User: Which surface of this universal stress protein from Limnobacter does the 88-residue minibinder cover?

Target: MFTSILLATDASECSMAAAAKAVELAASSKAQLTVVYVSAPYFYLDKAEKAEFNKRSEETANKAFEQIKAMVPKRKMSADSVHTVIKQGKRPSTAILDVAKAAHADLIIMGSHGHSGLNRLMLGSVANEVVTQAKCAVLITK

Starting binder: MVVYLYNRIRPPGAGPDEVINVAVLDARYSEDGGRPTLQAFIRYDPDAEPEWTDFDVTRITELSDRVRFLEVVDADGYTAQAVVFDDD

In silico complex, binder last:
């Protein structure tokens, strides 16, 4: 059974549906839950543009974290077992895998697609890369 | 009811770390006729087309009144793990 679960989110509808399942599984398994928000990578931005992009990403991430923490069933799971991490400017699959390693995750949960995509027949590029390269189990939600 | 198969599939006779990492694109769970079965749409190799694989359920562990953990096996003896979330 799993003891350390990593949930990857970009705050999309698909990734927030994944969040609900991750919280439920973590609560039922008494696992630690780490939530990583990964922003889109950026290219050719100057220092001021990067700072503004990162500020907006943090605001989006914090809203997603509040929503996910609100899903936590108080009677089954301590809020102290939920940890949050923001990764900005990096290739998303690399960021997810690095956080999984740091958290000693034995399960990664993520949606099949980010802000757009075909969630029935295909995996988004980030999900494909994570599935291929992860050293632990990966659960893709729809 | 929603089912998810984990992406690690273990060949028969393999050690716990000897797994095939696959992409699981869809899964279905049924208890028709009283026998639980699972089907999953799996891409076994990055260069291959995905295909449906049938699994028999060998063990069910109830994690809560809404969450069940499954151990499953295909016709060739490959084993995997899944989770079922009950709706409502």
């Amino acid at each position: 059974m799993f003891t350390s679960i990593l949930l990857a989110t970009d705050a999309s509808e698909c990734s927030m549906a994944a969040a609900a399942k991750a919280v439920e599984l973590a609560a039922s398994s008494k696992a630690q839950l780490t939530v990583v928000y990964v922003s889109a990578p950026y290219f050719y931005l100057d220092k001021a543009e990067k700072a503004e992009f990162n500020k907006r990403s943090e605001e989006t991430a914090n809203k997603a974290f509040e929503q996910i923490k609100a899903m936590v069933p108080k009677r089954k799971m301590s809020a102290d077992s939920v940890h949050t991490v923001i990764k900005q400017g990096k290739r998303p699959s690399t960021a997810i895998l690095d956080v999984a390693k740091a958290a000693h995750a034995d399960l990664i949960i993520m949606g099949s697609h980010g802000h757009s995509g075909l969630n029935r027949l295909m995996l988004g590029s980030v999900a494909n890369e994570v599935v291929t390269q992860a050293k632990c189990a990966v659960l893709i939600t729809k | 009811m929603v089912v998810y198969l984990y992406n690690r599939i273990r060949p028969p006779g393999a050690g716990p770390d000897e797994v095939i990492n696959v992409a699981v694109l869809d899964a279905r769970y049924s208890e028709d006729g009283g026998r639980p079965t699972l089907q999953a749409f799996i891409r076994y190799d990055p260069d291959a087309e995905p295909e449906w694989t049938d699994f028999d359920v060998t063990r069910i562990t109830e994690l809560s009144d809404r969450v069940r953990f499954l151990e499953v096996v295909d016709a060739d003896g490959y084993t995997a793990q899944a989770v079922v979330f009950d709706d409502d």

Expert: It covers the target's strand from Ala137 to Thr141, the N-terminal Met1 and Phe2, a helix bearing Lys21 and Glu24, and the region around Leu123 and Asn128. Every structure and outcome here comes from computer prediction, with no laboratory measurement behind it.

User: Taking the starting binder as the template, what does R8G+F69M do?

Expert: Predicted affinity falls. Binder Arg8 hydrogen-bonds to the target's Lys135 backbone and rests on Cys136 and Ala137, whereas glycine makes no lasting contact. Binder position 69 also trades target Met1 for Phe2, so either mutation could be responsible.

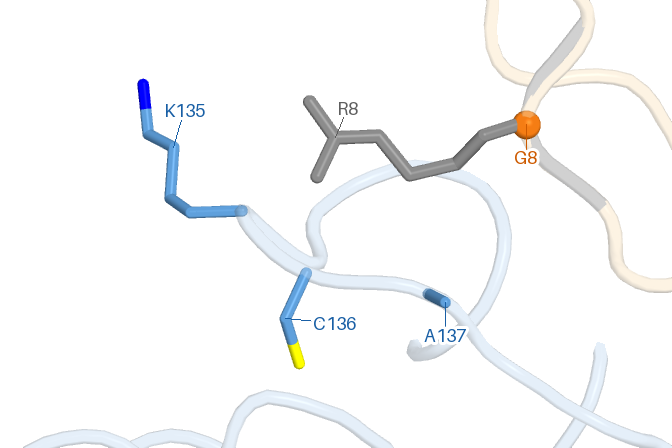
R8G beside target Lys135, Cys136 and Ala137, with the old side chain gray, the new one orange and target residues blue. These views use one predicted model apiece and draw its polar contacts as dashes; a bond that most other predictions lack is treated as absent in the text.

User: What about Y4R+L25R?

Expert: It scores far below the template. Binder Tyr4 lies on target Leu139, Ile140 and Thr141, and binder Leu25 on target Leu123. With two arginines, the design cannot be placed reliably, plausibly because charges suit these largely nonpolar patches poorly.

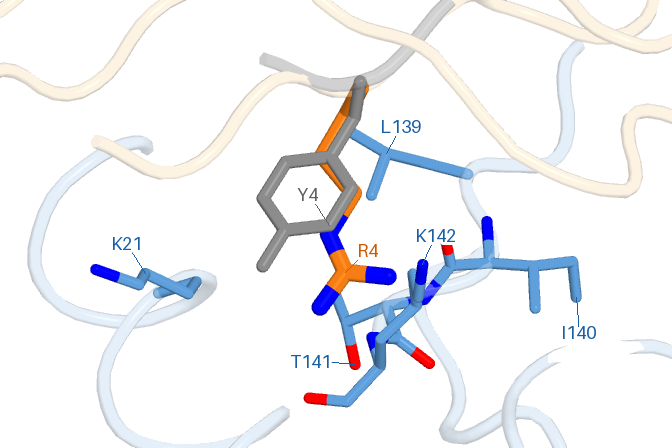
Y4R laid onto the template's pose, near target Lys21 and Leu139 to Lys142.

User: And A23Y+D74L?

Expert: Predicted affinity rises, and both mutations enter the template. Binder Ala23 only grazes the target, while tyrosine reaches far enough to pack against target Val131 and hydrogen-bond to Thr132. Position 74 has no stable contact either way, so tyrosine is the likelier contributor.

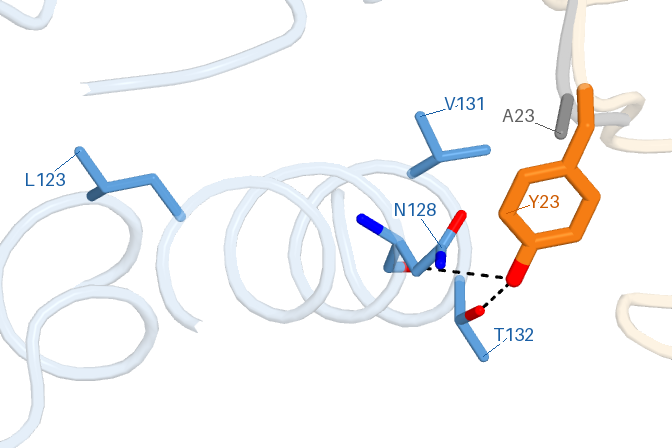
A23Y among target Leu123, Asn128, Val131 and Thr132.

User: How does Y6V+D26E fare?

Expert: It is superior by the score and becomes the template. In a binder loop, Tyr6 on target Phe2, Leu107 and Leu139 gives way to valine on Ala137. Binder Glu26 merely brushes the target. Binder Thr61, Phe69 and Val83 gain contacts with target Met1, Phe2 and Leu25 respectively, so a smaller residue may let the sheet settle closer.

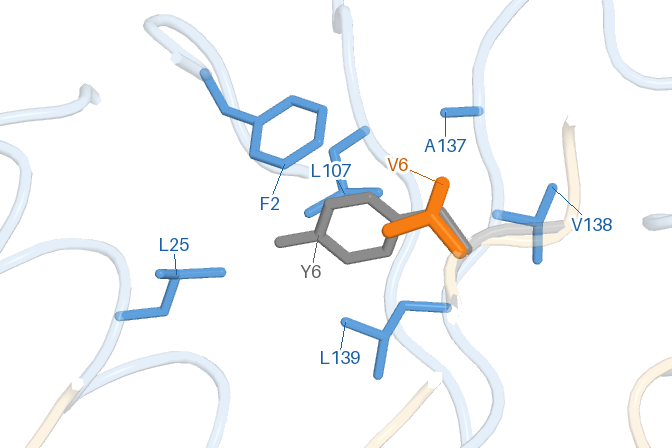
Y6V with target Phe2, Leu25, Leu107 and Ala137 to Leu139.

User: What happens with I42V+R66N?

Expert: The design scores below the template. Binder Arg66 forms a salt bridge with target Glu24, which the shorter, neutral asparagine hardly reaches. Position 42, in a strand, makes no lasting target contact. The two effects cannot be separated.

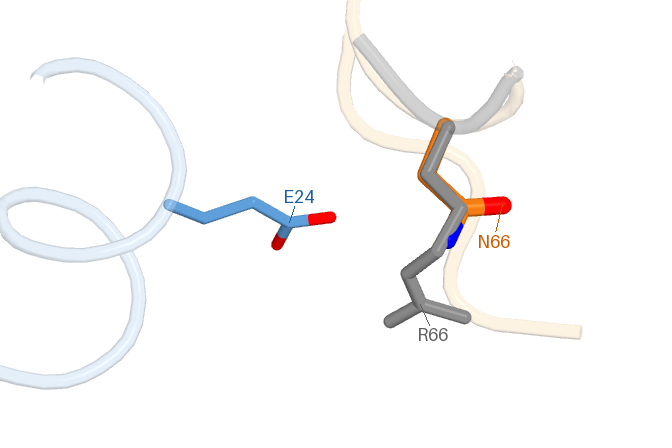
R66N beside target Glu24.

User: And V6M+L25W+T61W?

Expert: Predicted affinity falls sharply. Binder Met6 adds target Leu139 and Trp61 stays on target Met1, but binder Trp25 loses target Leu123 and a backbone hydrogen bond to Lys142. Binder Asn7 also loses its backbone pairing with target Val138. The added bulk may disturb the fit.

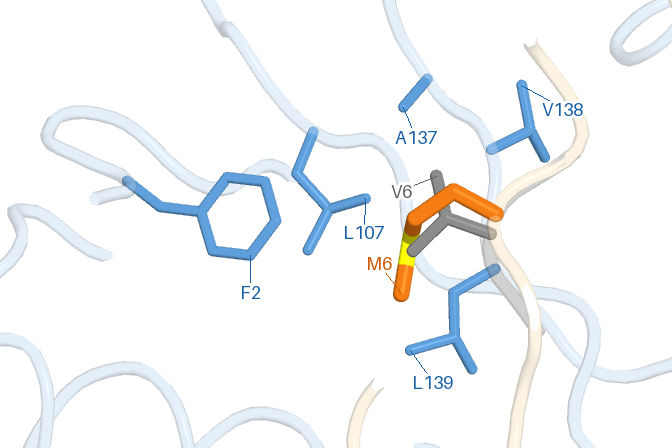
V6M with target Phe2, Leu107 and Ala137 to Leu139.

User: What does D56A+R66N give?

Expert: It is inferior by the score. The salt bridge to target Glu24 disappears again, while binder position 56 has no regular target partner. The bridge is a suspect, but R66N is not tested alone.

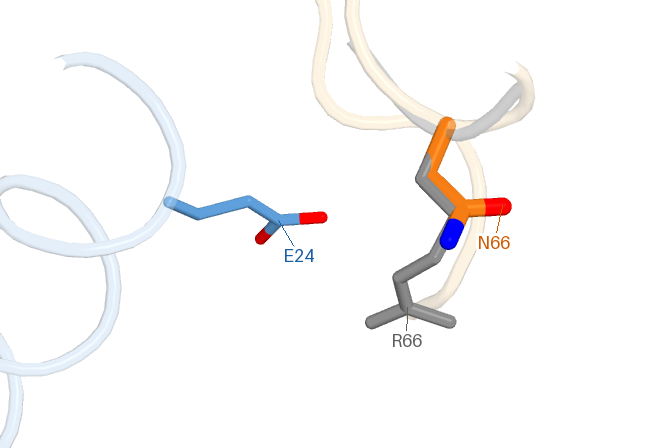
R66N next to target Glu24.

User: How about N7H+L25I+V67F?

Expert: This scores far below the template. Binder His7 keeps one hydrogen bond to target Val138 but loses the backbone pairing, and binder Ile25 lets go of target Leu123. Binder Phe67 swaps target Ser28 for Leu25, and binder Tyr23 loses its bond to target Thr132. No single cause stands out.

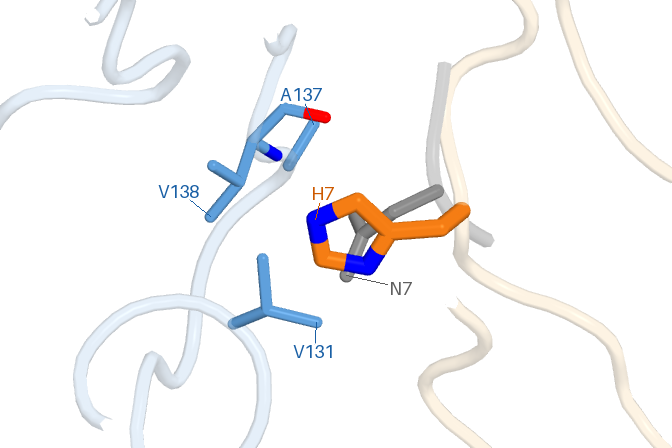
N7H near target Val131, Ala137 and Val138.

User: And V67E+V83L?

Expert: Predicted affinity drops steeply, and the binding arrangement becomes uncertain. In the template, binder Val67 sits against target Glu24 and Ser28, and Val83 against target Leu25 and Leu139. Glutamate could repel Glu24, and leucine could crowd its neighbours.

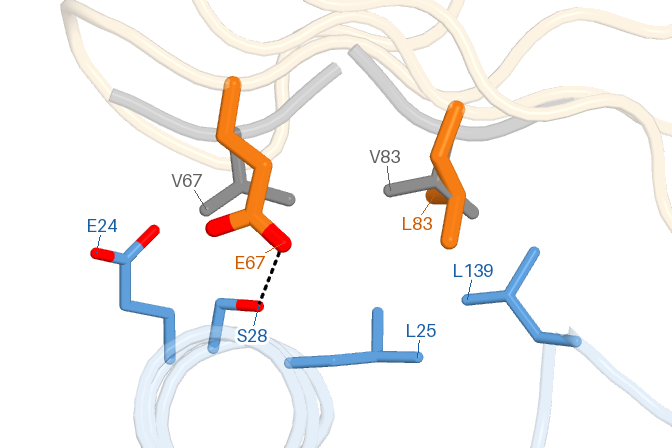
V67E+V83L with target Glu24, Leu25, Ser28 and Leu139.

User: What comes of Y23F+Q81E?

Expert: The pair is inferior by the score. Binder Phe23 still packs on target Leu123 and Val131 and adds Asn128, but lacks the hydroxyl to bond with Thr132. Binder position 81 only skims target Phe2, before and after.

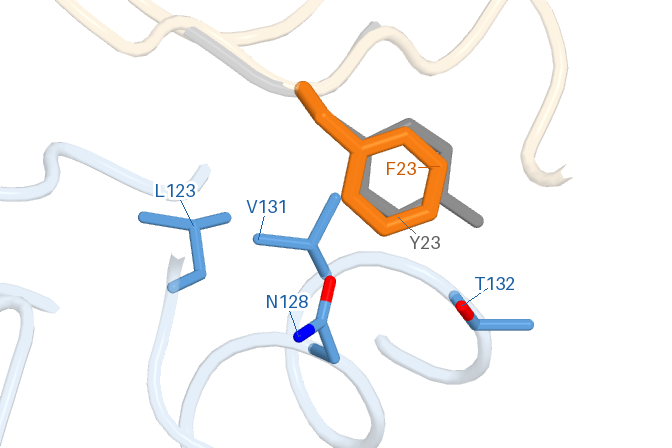
Y23F among target Leu123, Asn128, Val131 and Thr132.

User: And V2L+Y23F?

Expert: Predicted affinity falls here too. Binder Leu2 takes over contact with target Lys21 from binder Tyr4, and the bond to target Thr132 is again missing. Two declines with different partner mutations suggest that the tyrosine hydroxyl matters.

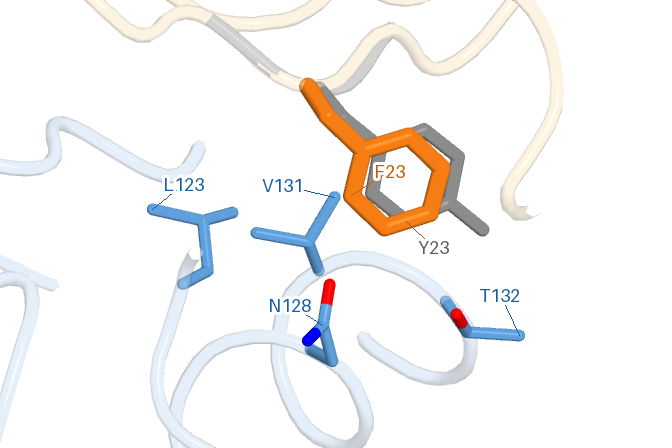
Y23F facing target Leu123, Asn128, Val131 and Thr132.

User: What about Y23R+T61R+R66D?

Expert: It scores far below the template. Binder Arg23 bonds to target Asn128 but gives up the ring's packing and the Thr132 bond. Binder Arg61 remains on target Met1, while Asp66 puts a negative charge near target Glu24. Lost packing and repulsion probably both contribute.

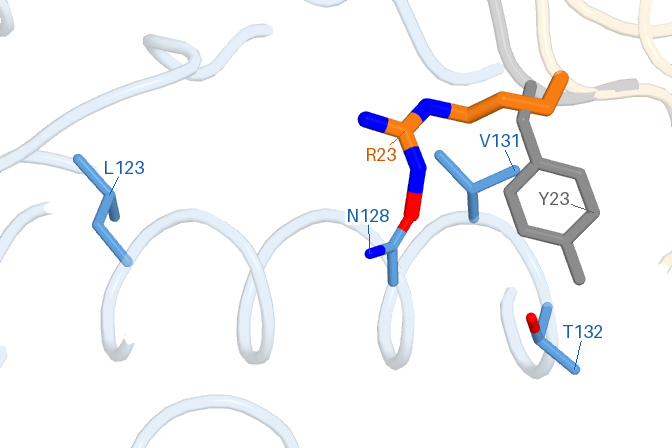
Y23R with target Leu123, Asn128, Val131 and Thr132.

User: How does N7E+L63V+F69W do?

Expert: By the score, it is much inferior. Binder Glu7 keeps the backbone pairing with target Val138 but loses the additional hydrogen bond, which asparagine's amide can donate and a carboxylate cannot. Binder Val63 and Trp69 keep their partners, though packing on target Leu123 and Leu25 is lost elsewhere.

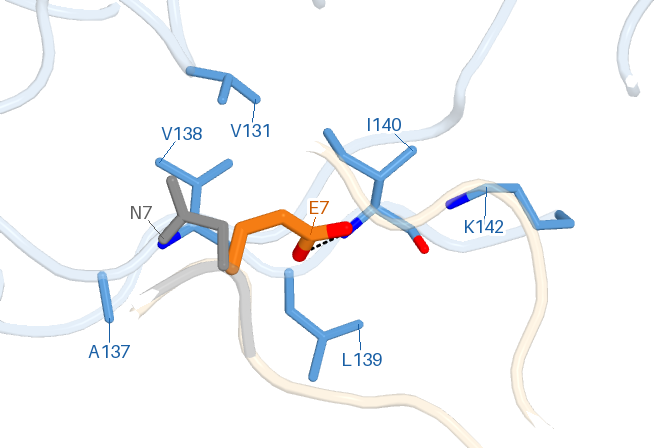
N7E near target Val131, Ala137 to Ile140, and Lys142.

User: And V19Y+D45S+R66N?

Expert: Predicted affinity rises, and all three mutations join the template. Binder loop positions 19 and 45 make no stable target contact, and the bridge to target Glu24 is gone, so it is evidently dispensable here. Binder Asn7 and Asn21 gain contacts with target Val131, while binder Arg8 releases target Lys135 and Cys136. Similar Val131 gains accompany I42V+R66N, so the contacts do not explain the rise.

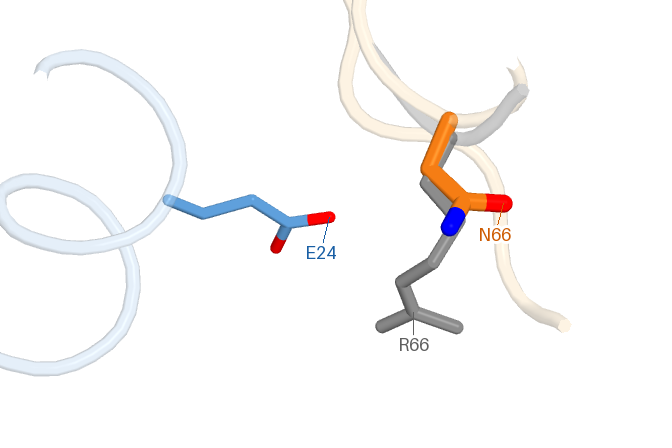
R66N alongside target Glu24.

User: What does Y4Q+R8Y do?

Expert: The design scores far below the new template. Binder Gln4 retains target Leu139 and Thr141 but loses Lys21, and binder Tyr8 stays on target Ala137. Binder Asn7 also loses a hydrogen bond to target Val138. The broad ring at position 4 may be needed to span helix and strand.

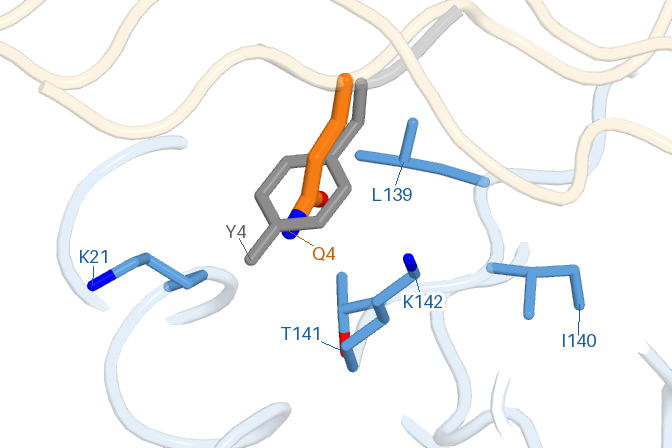
Y4Q near target Lys21 and Leu139 to Lys142.

User: And V2T+R8Q?

Expert: Predicted affinity falls. Binder Thr2 grazes target Lys21 as valine does, and Gln8 keeps target Ala137. The effect may be indirect, since binder Asn7 and Asn21 stop packing on target Val131.

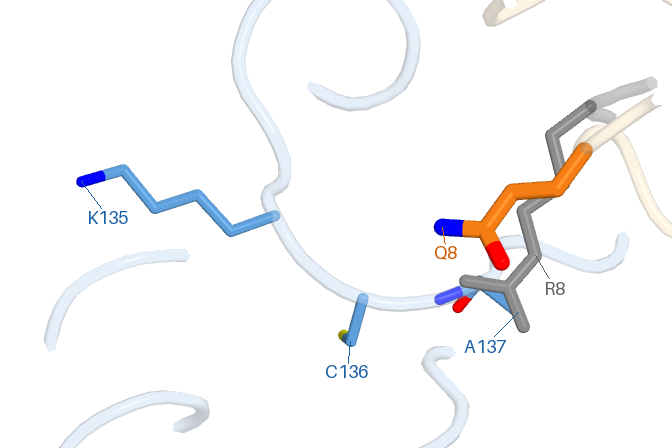
R8Q beside target Lys135, Cys136 and Ala137.

User: How about R8L+L63R?

Expert: It is far inferior by the score. Binder Leu8 keeps target Ala137, but Arg63 holds only target Met1, losing Ser28, perhaps because a long, charged side chain fits poorly there. Binder Asn7 and Asn21 again lose their packing on target Val131.

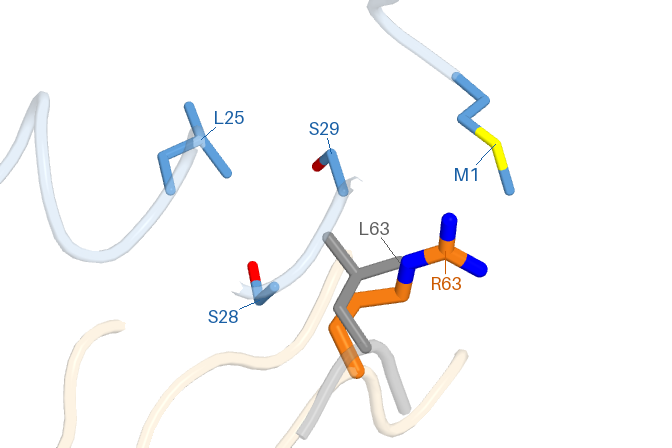
L63R with target Met1, Leu25, Ser28 and Ser29.

User: Which design is best overall, and what does this target want?

Expert: The best carries Y6V+V19Y+A23Y+D26E+D45S+R66N+D74L. It scores far above the starting binder, with a confidently predicted interface.

Final binder: MVVYLVNRIRPPGAGPDEYINVYVLEARYSEDGGRPTLQAFIRYSPDAEPEWTDFDVTRITELSDNVRFLEVVLADGYTAQAVVFDDD

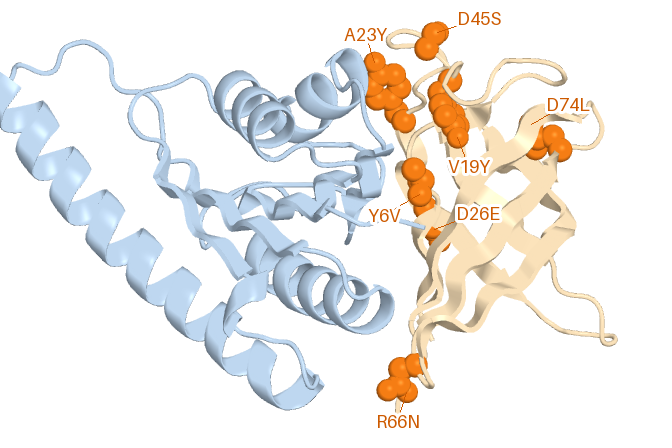
The whole final complex, target pale blue and binder pale orange, with side chains that differ from the start as orange spheres.

Most mutations are tested only in groups, so individual preferences are inferences. Along the target's strand, the predictions favor a binder with aromatic Tyr4, compact Val6, Asn7 hydrogen-bonding to target Val138, and Arg8, whose replacements all appear in lower-scoring designs. Binder position 23 appears to need both a ring for target Val131 and a hydroxyl for Thr132, while binder Leu25 suits target Leu121 to Leu123.

Binder Leu63, Val67, Phe69, Val83 and Phe85 provide nonpolar cover for the target's N-terminus and the helix from Lys21 to Ser28. A salt bridge to target Glu24 is optional. The predictions argue against acidic residues near that glutamate, new charges on the nonpolar patches, and extra bulk at binder positions 6 and 25.